Side-chain edits in a minibinder against a MarR family regulator

The target was a MarR family winged helix-turn-helix transcriptional regulator from Actinomycetes.

Target sequence: MLCRLLQQSFDAFDEAAAARLGVNRTDLRALDVVLGAGPVTAGELTAALRLSPAATTTVIDRLERSGLVARTRDSTNRRRVLVEATTAARAAEREIYRPVGEAGLHALARYDRAQLEAILDFLTTARRLQQEHAERVAAGPLLIP

Starting binder: GWMLLKWMARQAAKEFEKSGGKQSKEKIIIGAIILELVFQFDPDVDDPYLKKMYKEYKKALKQ

Computed backbone of the complex, before any changes:
């Protein structure tokens, strides 16, 4: 139950971030890829998002209209167009995520090595068990006729 | 969740790389914790940098 509440709080934070930026969740996913990977082609973004090329173009257009990304030409291949985050997008990322991210790192810094090892062991074990039992459940018969 | 955890993971990973992996054991474990949380929320992570860094953190923890 606590892990489900934690997931719900992270989802709620992402919804608030999307609203603050005036974008939808797909746009936020796209912006995250561009912020993390640096300049990318539309094709690279399409693959990362698992969208159609047309849907990816629509996402890029919305982000560009919002001032969050810009299209630039590749200096090594002028026929290639790169999508990269604007200064405004990087500033918004810092405003939204830095305060809570720093608070989280600070909260973890109060634990000693043995406590940190126990936390990591718990998370690693939880993920392994979830993966194993998800396979068991997926292999079972339909329960609701 | 994804952007927050990914933001934290990227900050930790950049510091890890700059140090050449020469961080205190505590800092290395903290980075691994953040990366475990990232993979809890997206087991099919599409971020090649974070996938690479997860492997590097795991190697460092075995030493």
């Amino acid at each position: 139950m606590l892990c489900r509440l934690l997931q719900q709080s992270f989802d709620a934070f992402d919804e608030a971030a999307a609203a603050r930026l005036g974008v939808n969740r797909t746009d936020l996913r796209a912006l995250d890829v561009v912020l993390g990977a640096g300049p990318v082609t539309a094709g690279e973004l399409t693959a990362a998002l698992r969208l159609s090329p047309a849907a990816t173009t629509t996402v890029i257009d919305r982000l560009e209209r919002s001032g969050l990304v810009a299209r630039t030409r590749d200096s090594t291949n002028r026929r290639r167009v790169l999508v990269e985050a604007t200064t405004a997008a990087r500033a918004a990322e810092r405003e939204i995520y830095r305060p809570v991210g720093e608070a989280g790192l600070h909260a973890l810094a109060r634990y000693d090595r043995a406590q940190l090892e126990a936390i990591l062991d718990f998370l690693t074990t939880a993920r392994r068990l979830q993966q194993e039992h998800a396979e068991r459940v997926a292999a079972g018969p339909l329960l609701i006729p | 969740g994804w952007m927050l955890l990914k933001w934290m993971a990227r900050q930790a990973a950049k510091e890890f790389e700059k140090s050449g992996g020469k961080q205190s054991k505590e800092k290395i474990i903290i980075g691994a914790i953040i990366l475990e949380l990232v993979f809890q929320f997206d087991p099919d992570v599409d971020d090649p940098y974070l996938k690479k860094m997860y492997k590097e953190y795991k190697k460092a923890l075995k030493q």

All structures and effects on binding described here were computed, and none was tested experimentally.

The mutant L4I+Q40L was predicted to bind more tightly than the starting design. In the binder's first helix, branched Ile4 kept leucine's contacts with target Phe10, Tyr97 and Val100 and added Phe13. In the second helix, Leu40 lay against target Arg127 as glutamine had. Better nonpolar packing may explain the gain, though neither edit was tested alone. This mutant became the current lead.

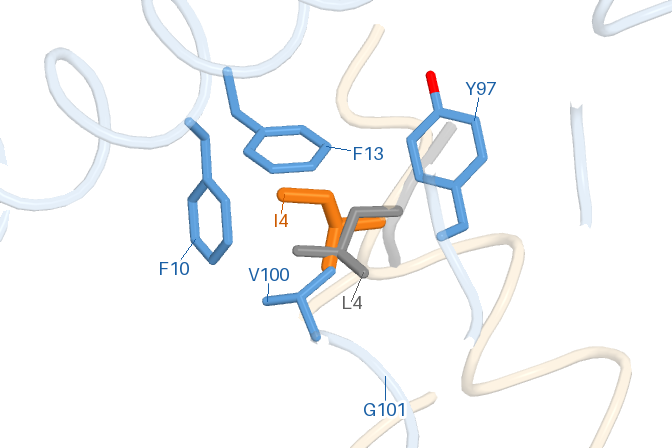
L4I, with the old side chain gray, the new one orange, and target residues including Phe10, Phe13 and Tyr97 blue. Throughout, dashed lines are the polar contacts of just the one model drawn; some don't hold up in repeat predictions, and the text doesn't count them.

With A32M+D44E, the modeled complex stayed about as stable as the current lead's. Met32 touched target Leu120, as alanine had, and loop residue Glu44 formed a salt bridge with target Arg50. The loss of binder Tyr54's hydrogen bond to target Arg127 may have offset this, and the edits were dropped.

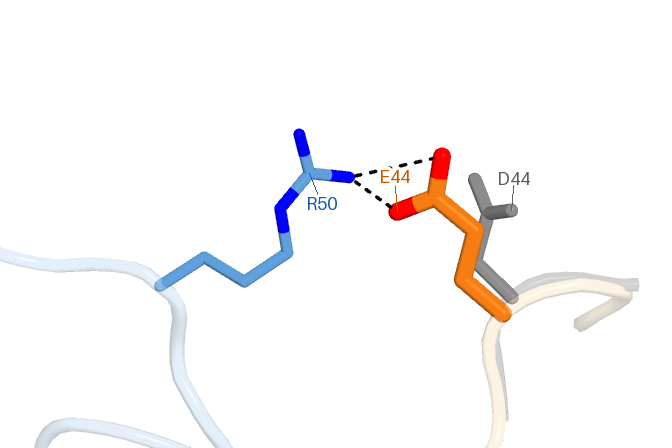
D44E beside target Arg50.

M3V+L40F probably made no real difference to predicted affinity. Val3 retained methionine's contacts with target Leu28, Asp32 and Tyr97 and added Arg29, while Phe40 spread from target Arg127 to Ala126 and Gln130. A wider footprint brought no advantage, so the current lead stood.

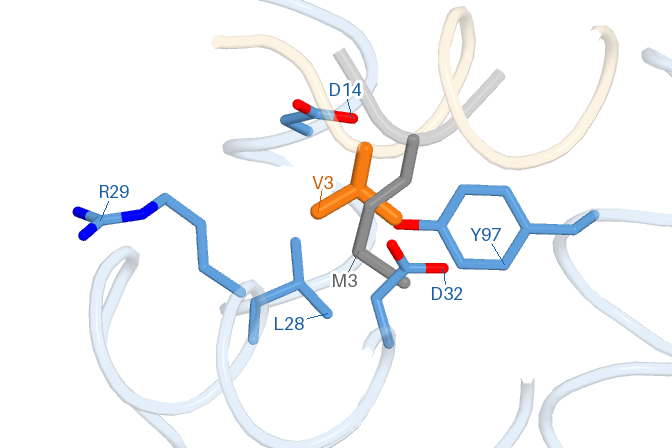
M3V among target Asp14, Leu28, Arg29, Asp32 and Tyr97.

The binder next received G1K+I4M+I34W, and the predicted outcome was no change. Lys1 only grazed the target, and Met4 lost target Tyr97. Bulky Trp34 reached target Gly104, while binder Met8 lost Gly104 and Leu105, suggesting that packing was merely traded. None was kept.

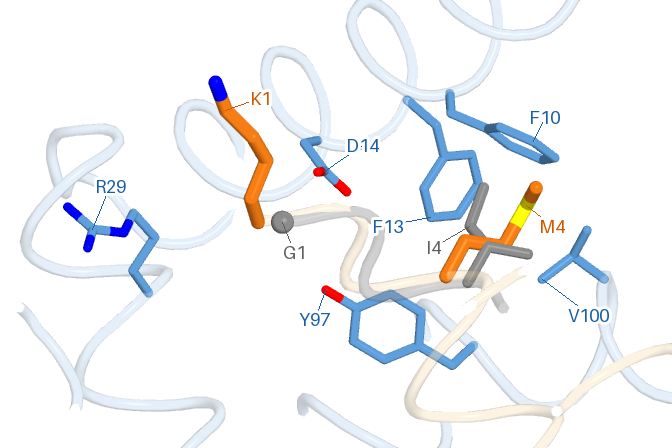
I4M and G1K with target Phe10, Phe13, Asp14 and Arg29.

F39A was predicted to be on par with the current lead and was not adopted. Alanine still touched target Arg127, so the ring at this second-helix position appeared dispensable.

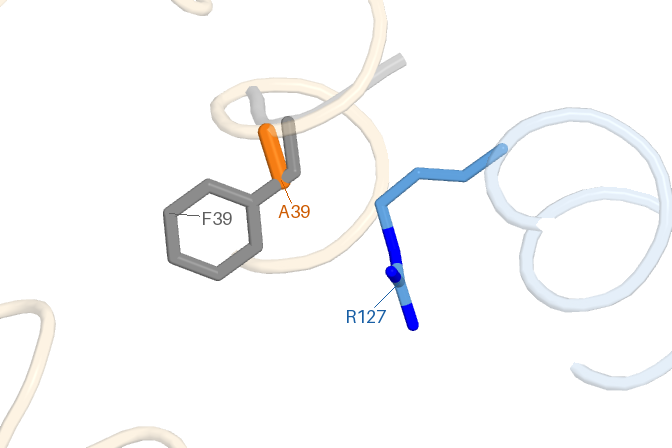
F39A beside target Arg127.

With F39I, the modeled complex held as before, leaving the current lead in place. Isoleucine took over phenylalanine's contact with target Arg127, again suggesting little preference for shape here.

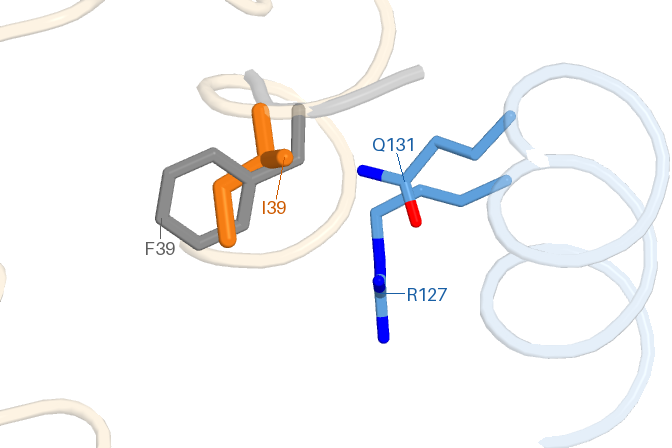
F39I near target Arg127 and Gln131.

For K6E+E26Q+Y54L, the estimate was probably no real difference in affinity. Glu6 replaced a salt bridge to target Asp32 with a like-charge pairing, and Leu54 lost the hydrogen bond to target Arg127. Gln26 gave up its salt bridge to target Arg113 but hydrogen-bonded to the backbone of target Tyr111. The contacts did not readily explain this tolerance, and the edits were set aside.

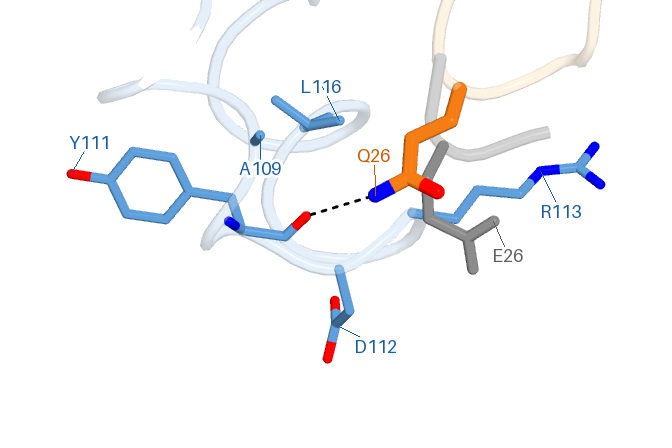
E26Q near target Tyr111, Arg113 and Leu116.

The edits I29E+E36S were made in the second helix, and predicted binding declined sharply. Ile29 had rested on target Leu116, Glu117 and Leu120; glutamate lost Leu120 and put a negative charge beside Glu117. Short Ser36 kept target Leu123 but lost the hydrogen bond to Thr124 and the salt bridge to Arg127. Either edit could have been costly, and both were discarded.

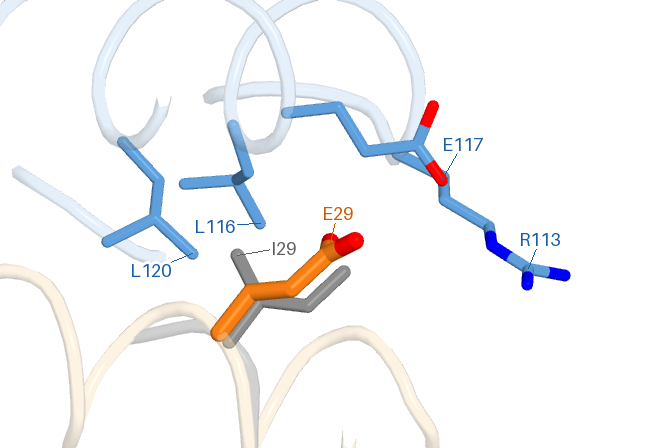
I29E among target Leu116, Glu117 and Leu120.

K25W+I30L was predicted to bind more loosely than the current lead and was dropped. Trp25 added target Glu117 to lysine's contact with Arg113, but binder Glu26 stopped packing against that arginine. Leu30 kept target Leu108 and lost Leu116. Added bulk or altered branching may have disturbed the fit.

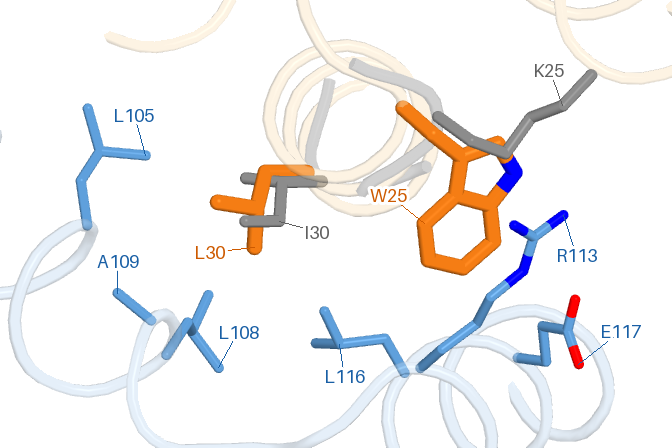
I30L and K25W with target Leu108, Arg113, Leu116 and Glu117.

Owing to E26Q+E36D, the modeled complex weakened, so the current lead stayed. Gln26 lost target Arg113, this time without bonding to Tyr111. Asp36 preserved the polar links to target Thr124 and Arg127. Since E26Q had been tolerated earlier, aspartate's shorter reach was a plausible cause, though an unproven one.

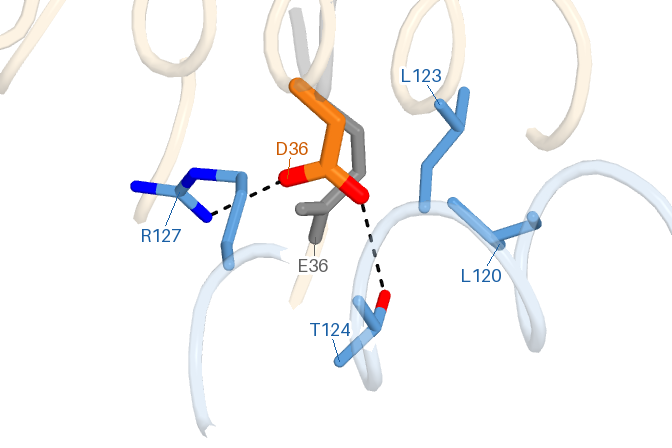
E36D beside target Leu123, Thr124 and Arg127.

E26F+E36S+D44W came out as a probable loss in computed affinity and was not kept. Phe26 retained only target Leu116, Ser36 retained only target Leu123, and Trp44 hardly met target Arg50, much like aspartate. Removing the acidic partners of both target Arg113 and Arg127 was a likely explanation.

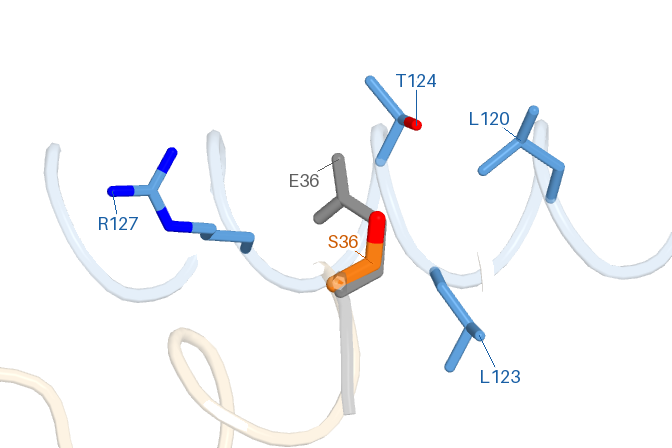
E36S beside target Leu123, Thr124 and Arg127.

The single edit K25D was made, and predicted binding was essentially unchanged. Where lysine had only leaned on target Arg113, Asp25 formed a salt bridge, but binder Glu26 lost its own. The arginine apparently just switched partners, and the edit was left out.

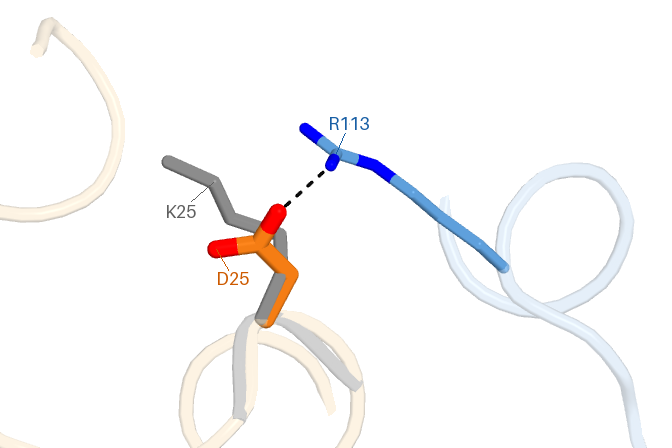
K25D beside target Arg113.

W2H+E36V+F41P was predicted to be far looser than the current lead and was discarded. The mutant could not be placed reliably on the target, so its contacts were unknown. In the current lead, Trp2 had touched target Gln7 and Phe10 and hydrogen-bonded to Asp11, while Phe41 had met target Cys3 and Leu6. Valine could not supply Glu36's polar bonds, and Pro41 may have distorted the binder's second helix.

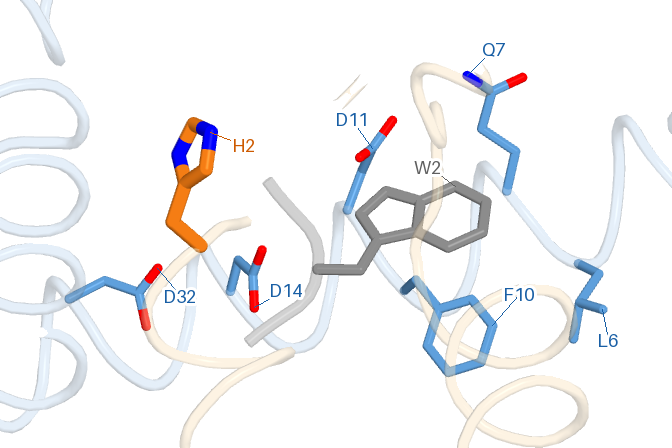
W2H laid onto the earlier design's pose, near target Gln7, Phe10 and Asp11.

Owing to M8L+A32M+E36F, the modeled complex weakened greatly. Leu8 lost target Gly104, while Met32 stayed on target Leu120. Phe36 gained contact with that leucine but forfeited the bonds to target Thr124 and Arg127, and binder Leu40 and Tyr54 also lost Arg127. A32M had been tolerated before, so suspicion fell on E36F, possibly with M8L. None was carried forward.

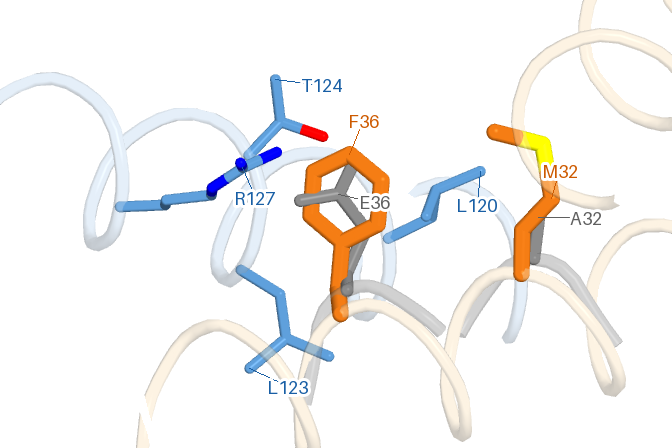
E36F and A32M with target Leu120, Leu123, Thr124 and Arg127.

For W2P, the prediction was a probable gain in affinity. Just ahead of the first helix, Pro2 kept only target Phe10 among tryptophan's partners, and binder Phe41 also came against that ring. Proline restricts the backbone and often suits the start of a helix, which may have outweighed the lost contacts. This mutant became the current lead.

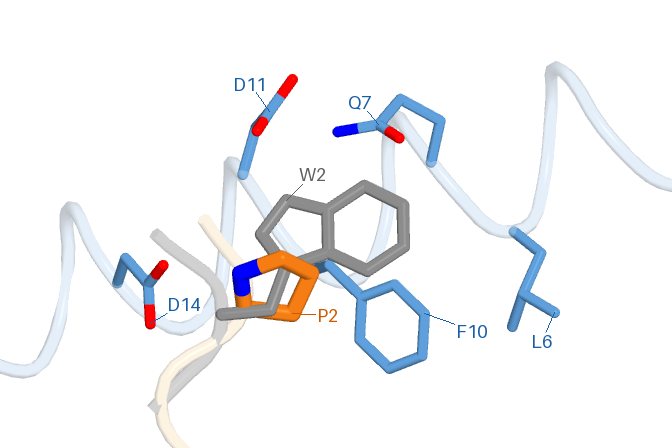
W2P near target Gln7, Phe10, Asp11 and Asp14.

The binder then received W7Y+Q11E+A32L, and predicted binding improved. In the first helix, the smaller Tyr7 kept target Glu93, Tyr97 and Arg98 but left Gly101, while position 11 had no lasting contact before or after. Leu32 offered target Leu120 more nonpolar surface than alanine, and binder Ile33 and Glu36 gained packing against target Leu123. A snugger second helix was plausible, but no edit could be credited alone. All three entered the current lead.

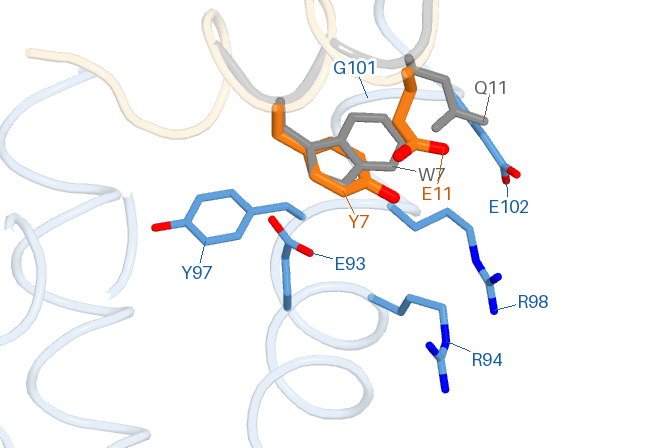
W7Y and Q11E with target Glu93, Tyr97, Arg98 and Gly101.

Y7G+F39W was predicted to be looser than the current lead and was dropped. Gly7 lost tyrosine's contacts with target Glu93, Tyr97 and Arg98, whereas Trp39 remained on target Arg127. As position 39 had tolerated other edits, the missing ring and glycine's poor helix propensity were the likelier causes.

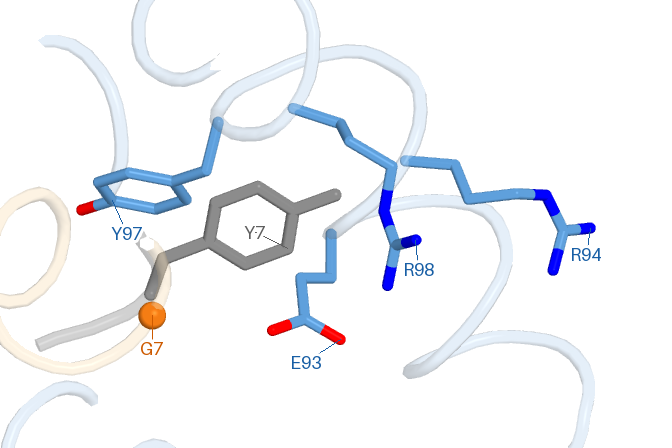
Y7G near target Glu93, Tyr97 and Arg98.

Owing to Y7W+F41L, the modeled complex weakened, and neither edit was kept. Trp7 regained target Gly101, while Leu41 held target Gln7 and Phe10 but lost Leu6. The result could reflect a preference for tyrosine at position 7, for the larger ring at 41, or both.

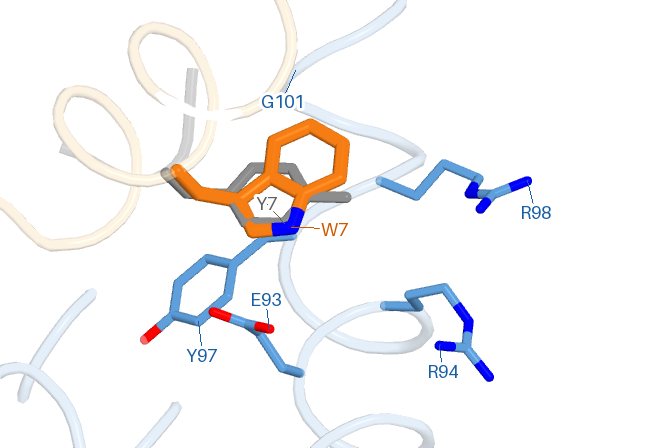
Y7W near target Glu93, Tyr97, Arg98 and Gly101.

The best design overall carried W2P+L4I+W7Y+Q11E+A32L+Q40L. It was predicted to bind far better than the start, with a confidently modeled interface.

Final binder: GPMILKYMAREAAKEFEKSGGKQSKEKIIIGLIILELVFLFDPDVDDPYLKKMYKEYKKALKQ

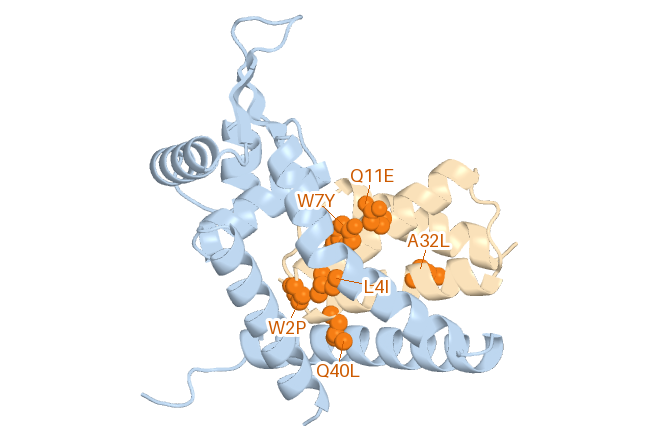
The final complex, with the target pale blue, the binder pale orange, and side chains that differ from the start as orange spheres.

Around the binder's first helix, the predictions favored proline at position 2, the only gain isolated to one edit, and nonpolar Ile4 and Leu5 against target Phe10. They also favored designs with an aromatic ring at 7, probably best as tyrosine, beside target Tyr97, and with Met8 over target Gly101, Gly104 and Leu105.

On the second helix, the favored designs set hydrophobic Ile29, Ile30, Leu32 and Ile33 against the target's leucine-rich surface, Leu40 against target Arg127, and Phe41 near target Leu6 and Phe10. They kept Glu36 bonded to target Thr124 and Arg127: every mutant replacing it fared worse, although each carried other edits too. Positions 3, 39 and 40 appeared tolerant, and new salt bridges from 25 or 44 brought no evident benefit. The predictions argued against shortening or neutralizing Glu36, placing an acid at 29 beside target Glu117, and removing the ring at 7.